The target was a bacterial cupin type-2 domain-containing protein.

Target sequence: MRKTVTLFATTALALTLASGTASATPGSGVAGTILAQKTIGHTDYTLREITVQPGGYTGWHFHDGTLYAYVKAGTLTHNLADCSIDGIFAAGRAFTEKPDQVHIGRNLGTTPLVLEVLYVLPAGSPLSEDAPDPGCGF

Starting binder sequence: NAEEIIKDVEELLEFIEKLLQFLKKMLQVPESEQESYDKGVEKYKKNIEKRIKEFKERPKSDPGYMDDLEDFEDELFDKVDEVFSAIFKLGQ

A model of the two together, with the target as the first chain:
Amino acid sequence: MRKTVTLFATTALALTLASGTASATPGSGVAGTILAQKTIGHTDYTLREITVQPGGYTGWHFHDGTLYAYVKAGTLTHNLADCSIDGIFAAGRAFTEKPDQVHIGRNLGTTPLVLEVLYVLPAGSPLSEDAPDPGCGF
Amino acid sequence: NAEEIIKDVEELLEFIEKLLQFLKKMLQVPESEQESYDKGVEKYKKNIEKRIKEFKERPKSDPGYMDDLEDFEDELFDKVDEVFSAIFKLGQ
């Protein structure tokens, strides 16, 4: 079973709280807003803006397809499940995330981290799937 | 029906515009080229809006109306594929 229940709805736009369901993210200090979404054929395209407060993190998770991400503000520290940092991405940088790769995004800075992310997923997929903490100690 | 397809075309146009702005960021379009890029997006938008207006004004009883409208929607699906292909190449 993929994700059974969506934690947040997506349509209550706006305010960072509680609104529409994005998929569950077992993180801290994270909010997201769907900027655009369209299903074409067997593919869901979702463009999302994600804000991570200073000291916040996304929780450990993975995606069922490829993500194309752009750092709009702040700096992202990106860890893989072996605890290594595979990237530190400052504002203006772009990167991709592979499907089925467990990772965590962390804001180790003192200002908000803002990402714009294009999710390219099999139709009907949740935006993310929770993964167990691999024990990195952070 | 025609109203549903016209609504889908309007939604596709909005989605394509947002994809093009995201692509502009992913490409890191140089400052010197951003105005030209934005003008291209605006010209595309205005062309599609004009054609939407034409379909809204055209009698639905005209021969070929639905075929022409479906072809127009397919053109926008092709545009999404074009923009995504550019984004995908950047992820290589």
């Amino acid at each position: 079973m993929r994700k059974t229940v969506t934690l947040f709805a997506t349509t209550a736009l706006a305010l960072t709280l509680a609104s529409g369901t994005a998929s569950a993210t077992p993180g801290s200090g994270v909010a997201g807003t769907i900027l655009a979404q369209k299903t074409i054929g067997h593919t869901d395209y979702t463009l999302r803006e994600i804000t991570v407060q200073p000291g916040g993190y996304t929780g450990w998770h993975f995606h069922d397809g490829t993500l194309y991400a752009y750092v709009k503000a702040g700096t992202l520290t990106h860890n893989l499940a072996d605890c290594s940092i595979d990237g530190i991405f400052a504002a203006g940088r772009a990167f991709t995330e592979k499907p089925d790769q467990v990772h965590i995004g962390r804001n180790l800075g003192t200002t908000p981290l803002v990402l714009e992310v294009l999710y390219v997923l099999p139709a009907g997929s949740p935006l993310s799937e929770d993964a167990p903490d691999p024990g990195c100690g952070f | 029906n025609a109203e549903e397809i016209i609504k889908d075309v309007e939604e596709l146009l909005e989605f394509i515009e947002k994809l093009l702005q995201f692509l502009k960021k992913m490409l890191q379009v140089p400052e010197s080229e951003q105005e030209s890029y934005d003008k291209g997006v605006e010209k595309y938008k205005k062309n599609i809006e004009k054609r939407i207006k034409e379909f809204k004004e055209r009698p639905k009883s005209d021969p070929g109306y639905m075929d022409d409208l479906e072809d127009f929607e397919d053109e926008l699906f092709d545009k999404v594929d074009e923009v995504f292909s550019a984004i995908f190449k950047l992820g290589q």

All structures and binding outcomes here were predicted by a computer model, and none was measured.

## Round 1: L12F and F22W

The replacements L12F and F22W enlarged two side chains on binder helix 1. L12 had rested against target K38, and F22 against target L47, Y68, E116 and L118. The variant scored about level with the starting design, which remained the running best. F12 shifted to target I40, while W22 kept the old partners and added a hydrogen bond to E116. Helix 3 lost contacts with target V120 and L118, perhaps offsetting any gain.

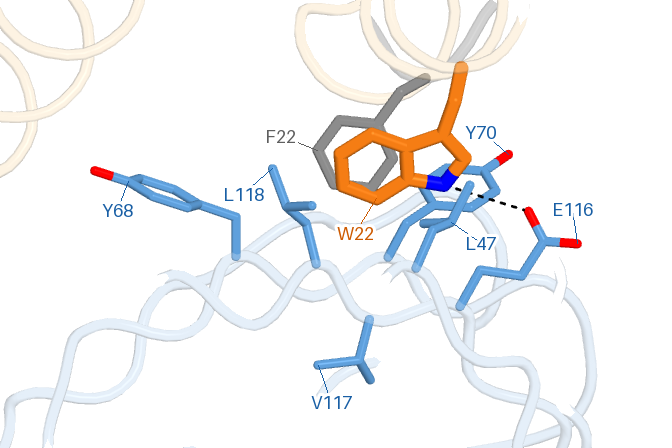
F22W is shown near target L47, Y68, E116 and L118, with the old side chain gray, the new one orange and target residues blue. These views use one predicted model apiece and draw its polar contacts as dashes; only those that persist from model to model count as bonds in the text.

## Round 2: M26A and I87M

M26A shortened a helix 1 residue that had touched target A94, and I87M changed a helix 3 residue lying against target Y68 and L118. Predicted binding was weaker, and both were dropped. A26 only grazed target Y70 and A94, and M87 held L118 but lost Y68. Either loss of packing could have been responsible.

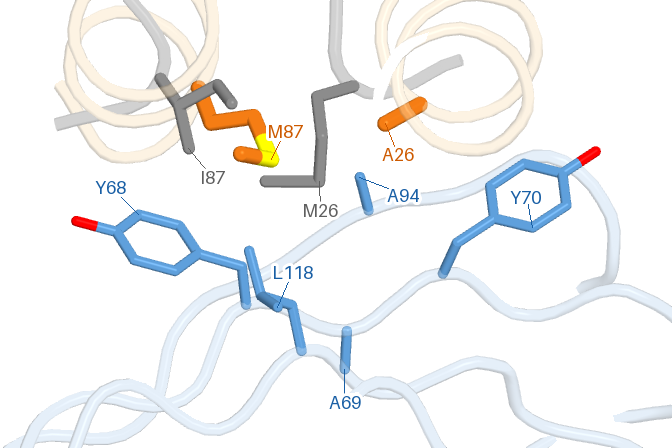
I87M and M26A are shown with target Y68, Y70, A94 and L118.

## Round 3: F15D and F77L

This round paired F15D on helix 1 with F77L on helix 3. F15 had covered target A36, Q37, K38 and Y45, and F77 had met target I40. The variant scored far below the running best and was discarded. It could not be placed reliably on the target. Burying a charge in place of the F15 ring was a plausible cause, though not tested alone.

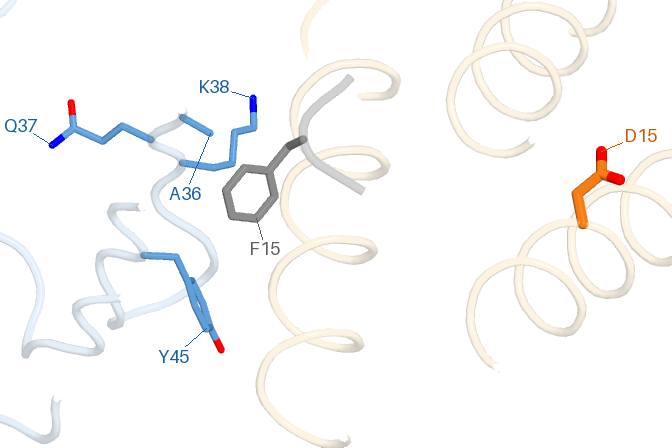
F15D is overlaid on the earlier pose beside target A36, Q37, K38 and Y45.

## Round 4: K18L and F22A

Both K18L and F22A lay on helix 1. K18 had touched target A36 and hydrogen-bonded to the backbone of target L35, while F22 had sat among target L47, Y68, E116 and L118. The variant was predicted to bind much more weakly and was rejected. No dependable binding geometry emerged. Alanine probably left the F22 site underfilled, although K18L may have contributed.

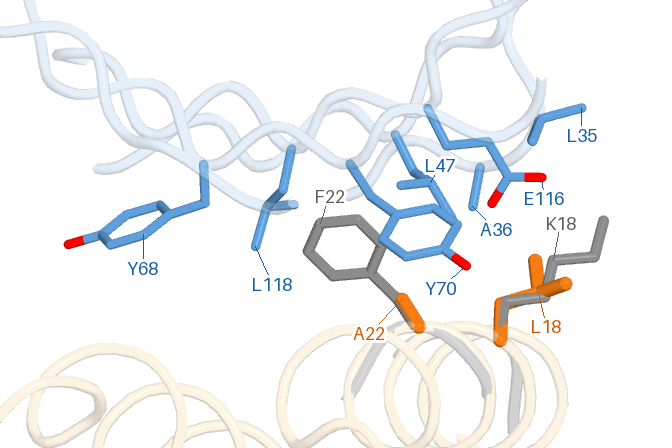
F22A and K18L are overlaid on the earlier pose near target L35, A36, L47, Y68 and L118.

## Round 5: F77E and F88K

F77E and F88K put charges on helix 3 where phenylalanines had touched target I40 and Y68, respectively. The pair scored above the running best and was carried forward. E77 and K88 still leaned on the same partners, so the contacts did not explain the gain. Their methylene groups may have supplied enough packing while their charged tips reached water.

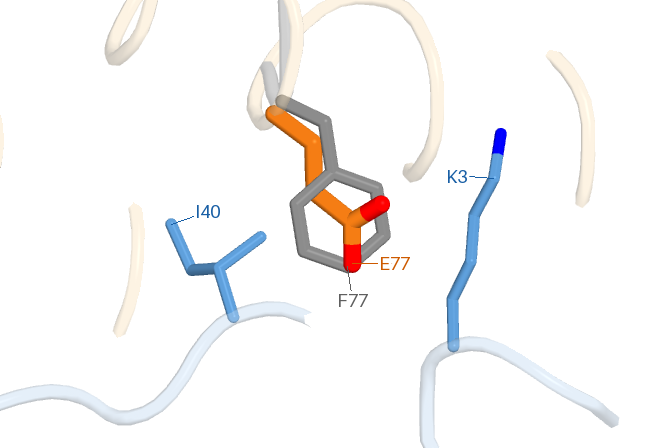
F77E is shown near target K3 and I40, with the old binder overlaid on the new pose.

## Round 6: D62E

D62E lengthened a binder loop residue that had no persistent contact with the target. Predicted binding was essentially unchanged, and D62 stayed. E62 found no lasting partner either, which probably explained the indifference.

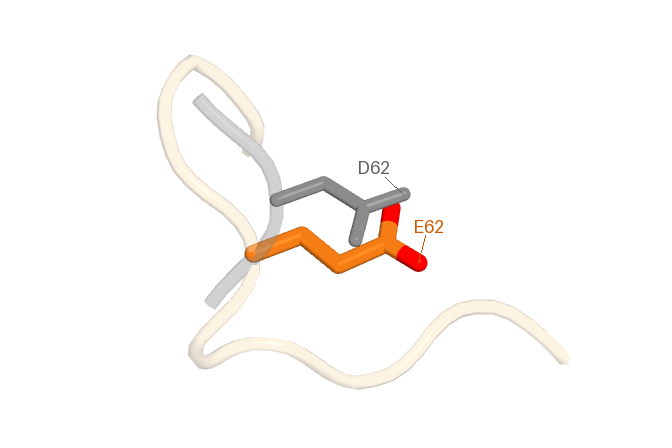
D62E is shown with no target residue close enough to draw.

## Round 7: D8T

On helix 1, D8T replaced an aspartate that had formed a salt bridge with target K38. The variant scored below the running best and was set aside. T8 hardly reached K38, suggesting that its short, neutral side chain was a poor partner for the lysine.

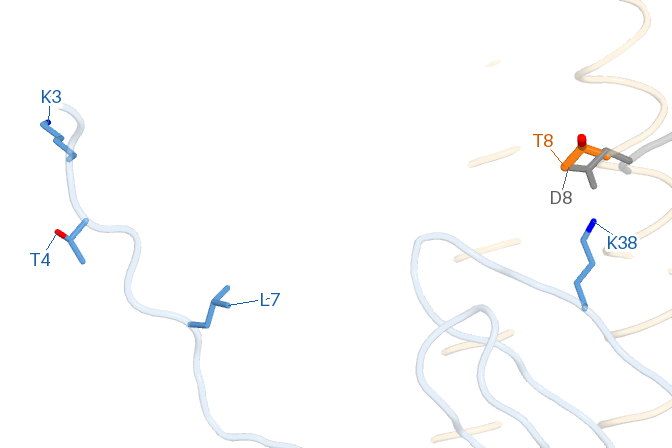
D8T is shown with target K3, T4, L7 and K38.

## Round 8: E11V and F22I

E11V and F22I introduced branched side chains on helix 1. E11 had made a salt bridge with target K38, and F22 had contacted target L47, E116 and L118. The variant roughly matched the running best and was not adopted. The binder sat differently, with V11 brushing target A94 and I22 against target Y45, Y68 and L118. The result therefore said little about either replacement in the original pose.

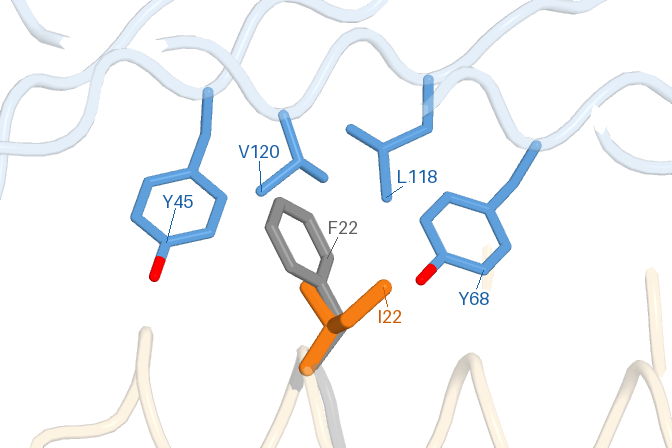
F22I is shown near target Y45, Y68, L118 and V120, with the old binder overlaid on the new pose.

## Round 9: I5V and F15W

Helix 1 next received I5V and F15W. I5 had lacked a stable target partner, whereas F15 had lain against target A36, Q37, K38 and Y45. Predicted binding weakened sharply, and neither was kept. W15 lost Q37 and reached target L47 and L118, while binder L12 left target I40 and binder K18 lost its hydrogen bond to target L35. The bulkier ring may have disturbed the seating of the helix.

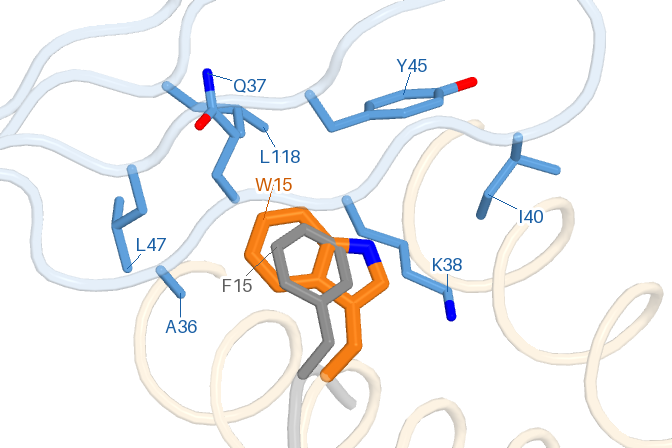
F15W is shown among target A36, Q37, K38, Y45, L47 and L118.

## Round 10: F22L and M26E

F22L and M26E altered positions one helical turn apart. F22 had touched target L47, E116 and L118, and M26 had touched target A94. The pair scored far below the running best and was dropped. The modelled complex was too uncertain to assign contacts. Loss of the ring, a charge facing nonpolar A94, or both could have been the cause.

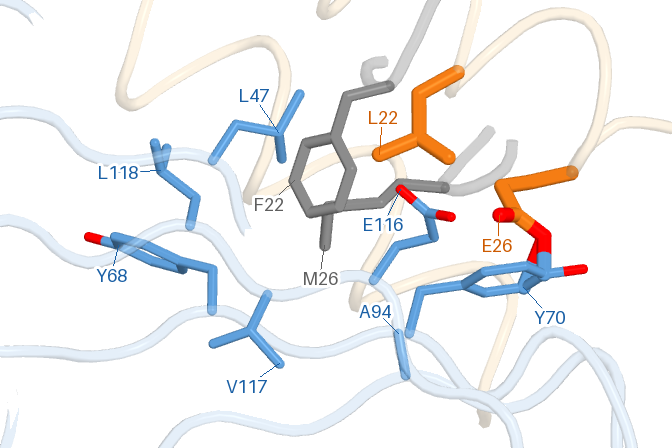
F22L and M26E are shown with target L47, Y68, A94, E116 and L118.

## Round 11: D8N and E70L

D8N neutralized the aspartate paired with target K38, and E70L changed a helix 3 residue with no regular target contact. The variant was predicted to bind about as tightly as the running best, which stood. N8 formed a hydrogen bond to K38. Taken with D8T, this suggested that a polar link mattered more here than the charge itself.

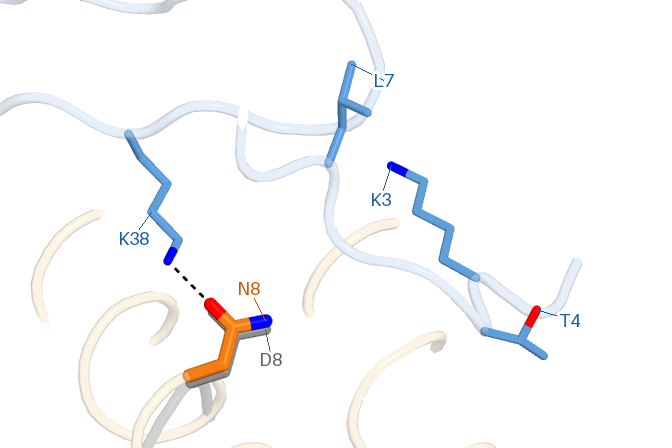
D8N is shown with target K3, T4, L7 and K38.

## Round 12: Q28G and L90A

Q28G and L90A trimmed two peripheral binder residues. Q28, in a loop, had just brushed target G92, and L90 on helix 3 had no consistent partner. Predicted binding was tighter, and the variant became the running best. Neither new residue held a target contact, but binder V80 now met target Y45. The benefit was presumably indirect and could not be assigned to either replacement.

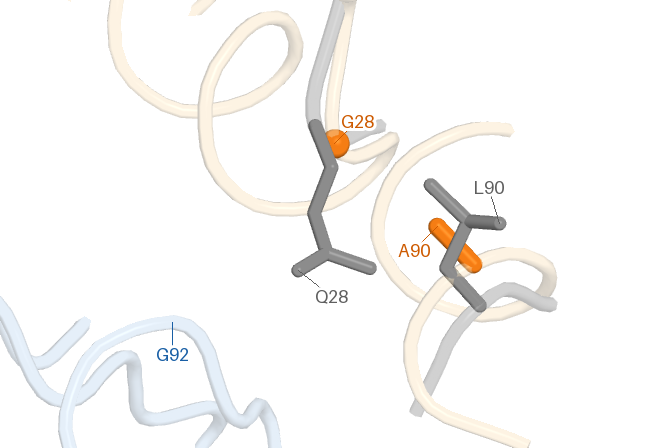
Q28G and L90A are shown with target G92.

## Round 13: M26A

M26A was now tried alone, removing the methionine that had rested on target A94. It scored far below the running best, so M26 stayed. A26 scarcely touched target Y70 and A94, and a new contact between binder F22 and target V117 did not compensate. Methionine's long nonpolar chain was probably needed to span the gap.

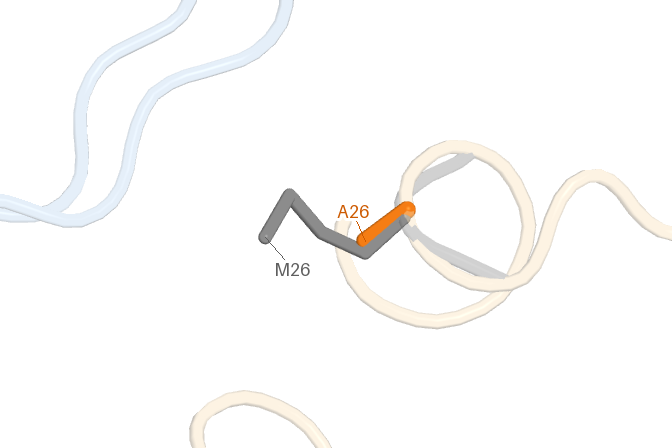
M26A is shown with the old binder overlaid on the new pose and no target residue drawn.

## Round 14: F15L

F15L removed the ring that had covered target A36, Q37, K38 and Y45. Predicted binding hardly moved, and F15 was retained. L15 kept only Y45, while binder E11 gained packing against K38. A compact hydrophobic side chain apparently sufficed here.

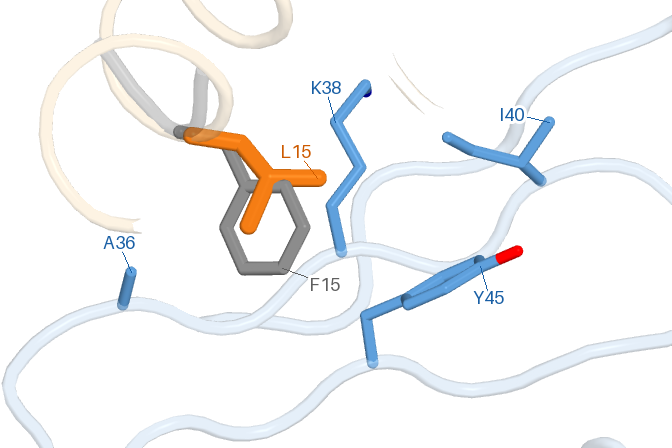
F15L is shown near target A36, K38, I40 and Y45, with the old binder overlaid on the new pose.

## Round 15: F84E

On helix 3, F84E replaced a ring that had contacted target Y45, Y68 and V120. The variant was predicted to bind more tightly and became the running best. E84 still lay against Y68 and V120 and added a hydrogen bond to Y68. Binder D81 gained a hydrogen bond to Y45 and binder M26 reached target Y70, though binder I87 lost target L118. Tyrosine offers a hydroxyl as well as a ring, and giving both tyrosines polar partners likely helped.

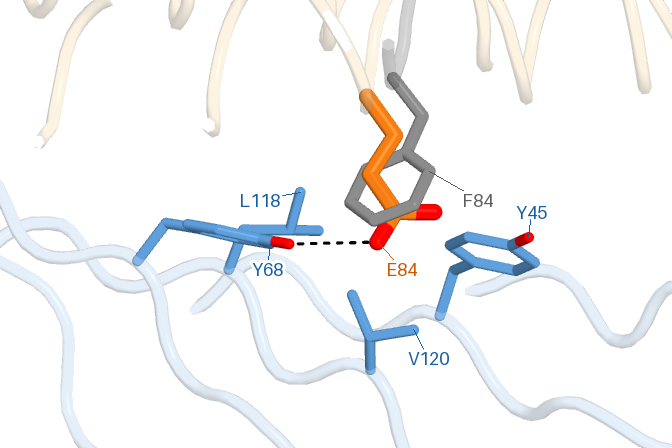
F84E is shown with target Y45, Y68, L118 and V120.

## Round 16: D8E and F15Y

D8E lengthened a salt-bridge partner of target K38, and F15Y added a hydroxyl to the ring lying on target A36, Q37, K38 and Y45. Together they scored far below the running best and were rejected. Both new residues kept those contacts, but binder D81 lost its hydrogen bond to Y45, and binder E84 lost its hold on target Y68. Small changes on helix 1 may thus have unsettled helix 3.

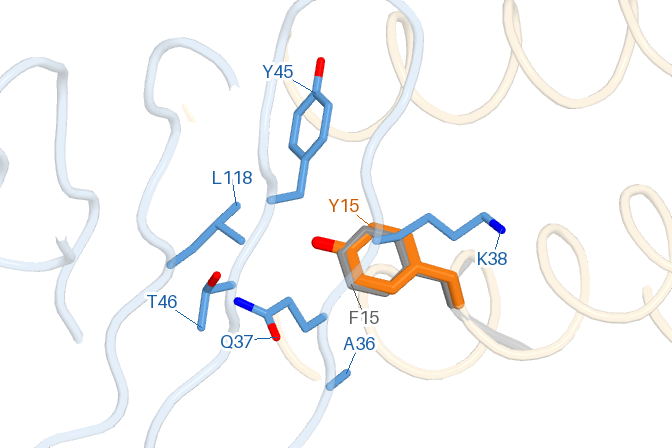
F15Y is shown with target A36, Q37, K38 and Y45.

## Round 17: F22I and I87T

F22I was combined with I87T. F22 had nestled among target L47, Y68, E116, V117 and L118, and I87 had touched Y68. Much weaker binding was predicted, and the running best stood. I22 retained only L47 and E116, while T87 still met Y68. Binder K25 and M26 also lost packing against target E116 and Y70, respectively. Poorer filling of the F22 site seemed likely, though I87T could have shared the cost.

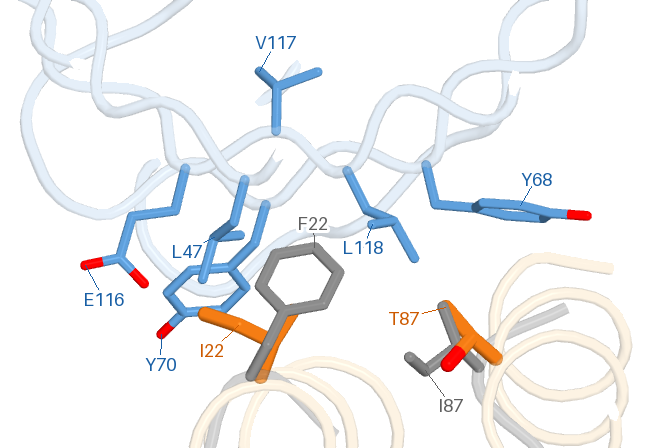
F22I and I87T are shown with target L47, Y68, E116, V117 and L118.

## Round 18: E84W and K88L

E84W and K88L made helix 3 more hydrophobic. E84 had hydrogen-bonded to target Y68 and touched both it and target V120, and K88 had also rested on Y68. The variant scored below the running best and was not kept. W84 preserved the old contacts, hydrogen bond included, and added target Y45, while L88 stayed on Y68. Binder I87 regained target L118, but binder M26 lost target Y70. These contacts did not clearly explain the decline.

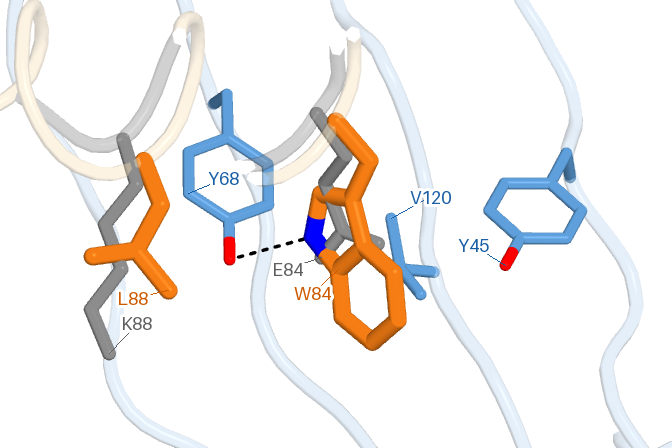
E84W and K88L are shown with target Y45, Y68 and V120.

## The resulting design

The best design overall came from round 15. It carried Q28G, F77E, F84E, F88K and L90A, had a confidently modelled interface, and was predicted to bind far more tightly than the start.

Final binder sequence: NAEEIIKDVEELLEFIEKLLQFLKKMLGVPESEQESYDKGVEKYKKNIEKRIKEFKERPKSDPGYMDDLEDFEDELEDKVDEVESAIKKAGQ

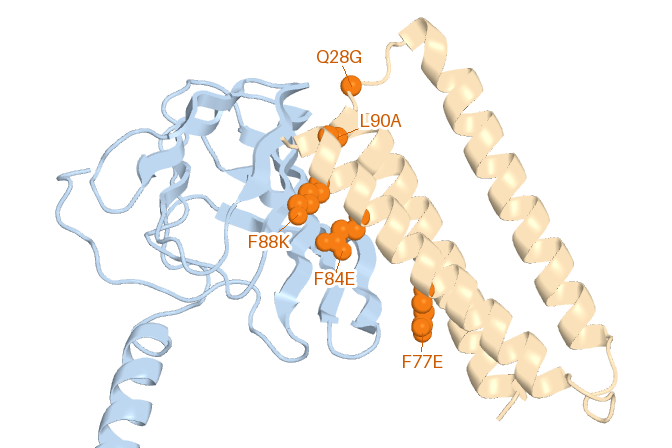
The final complex is shown with the target pale blue, the binder pale orange and side chains that differ from the start as orange spheres.

Against this target's strands, the predictions favored a well-fitted hydrophobic face on binder helix 1. Position 15 suited phenylalanine or leucine against target Y45, position 22 an aromatic ring among target L47, Y68 and L118, and position 26 a methionine reaching target Y70 and A94. Position 8 suited a polar partner for target K38, such as aspartate or asparagine.

On helix 3, the predictions favored long charged side chains that could still pack: glutamate at 84, hydrogen-bonded to target Y68, and the jointly tested E77 and K88 against target I40 and Y68. The clearest changes to avoid were alanine at 26 and threonine at 8. Paired replacements also argued against aspartate or larger rings at 15, against removing the ring at 22 in this pose, and against returning hydrophobic bulk to 84 and 88.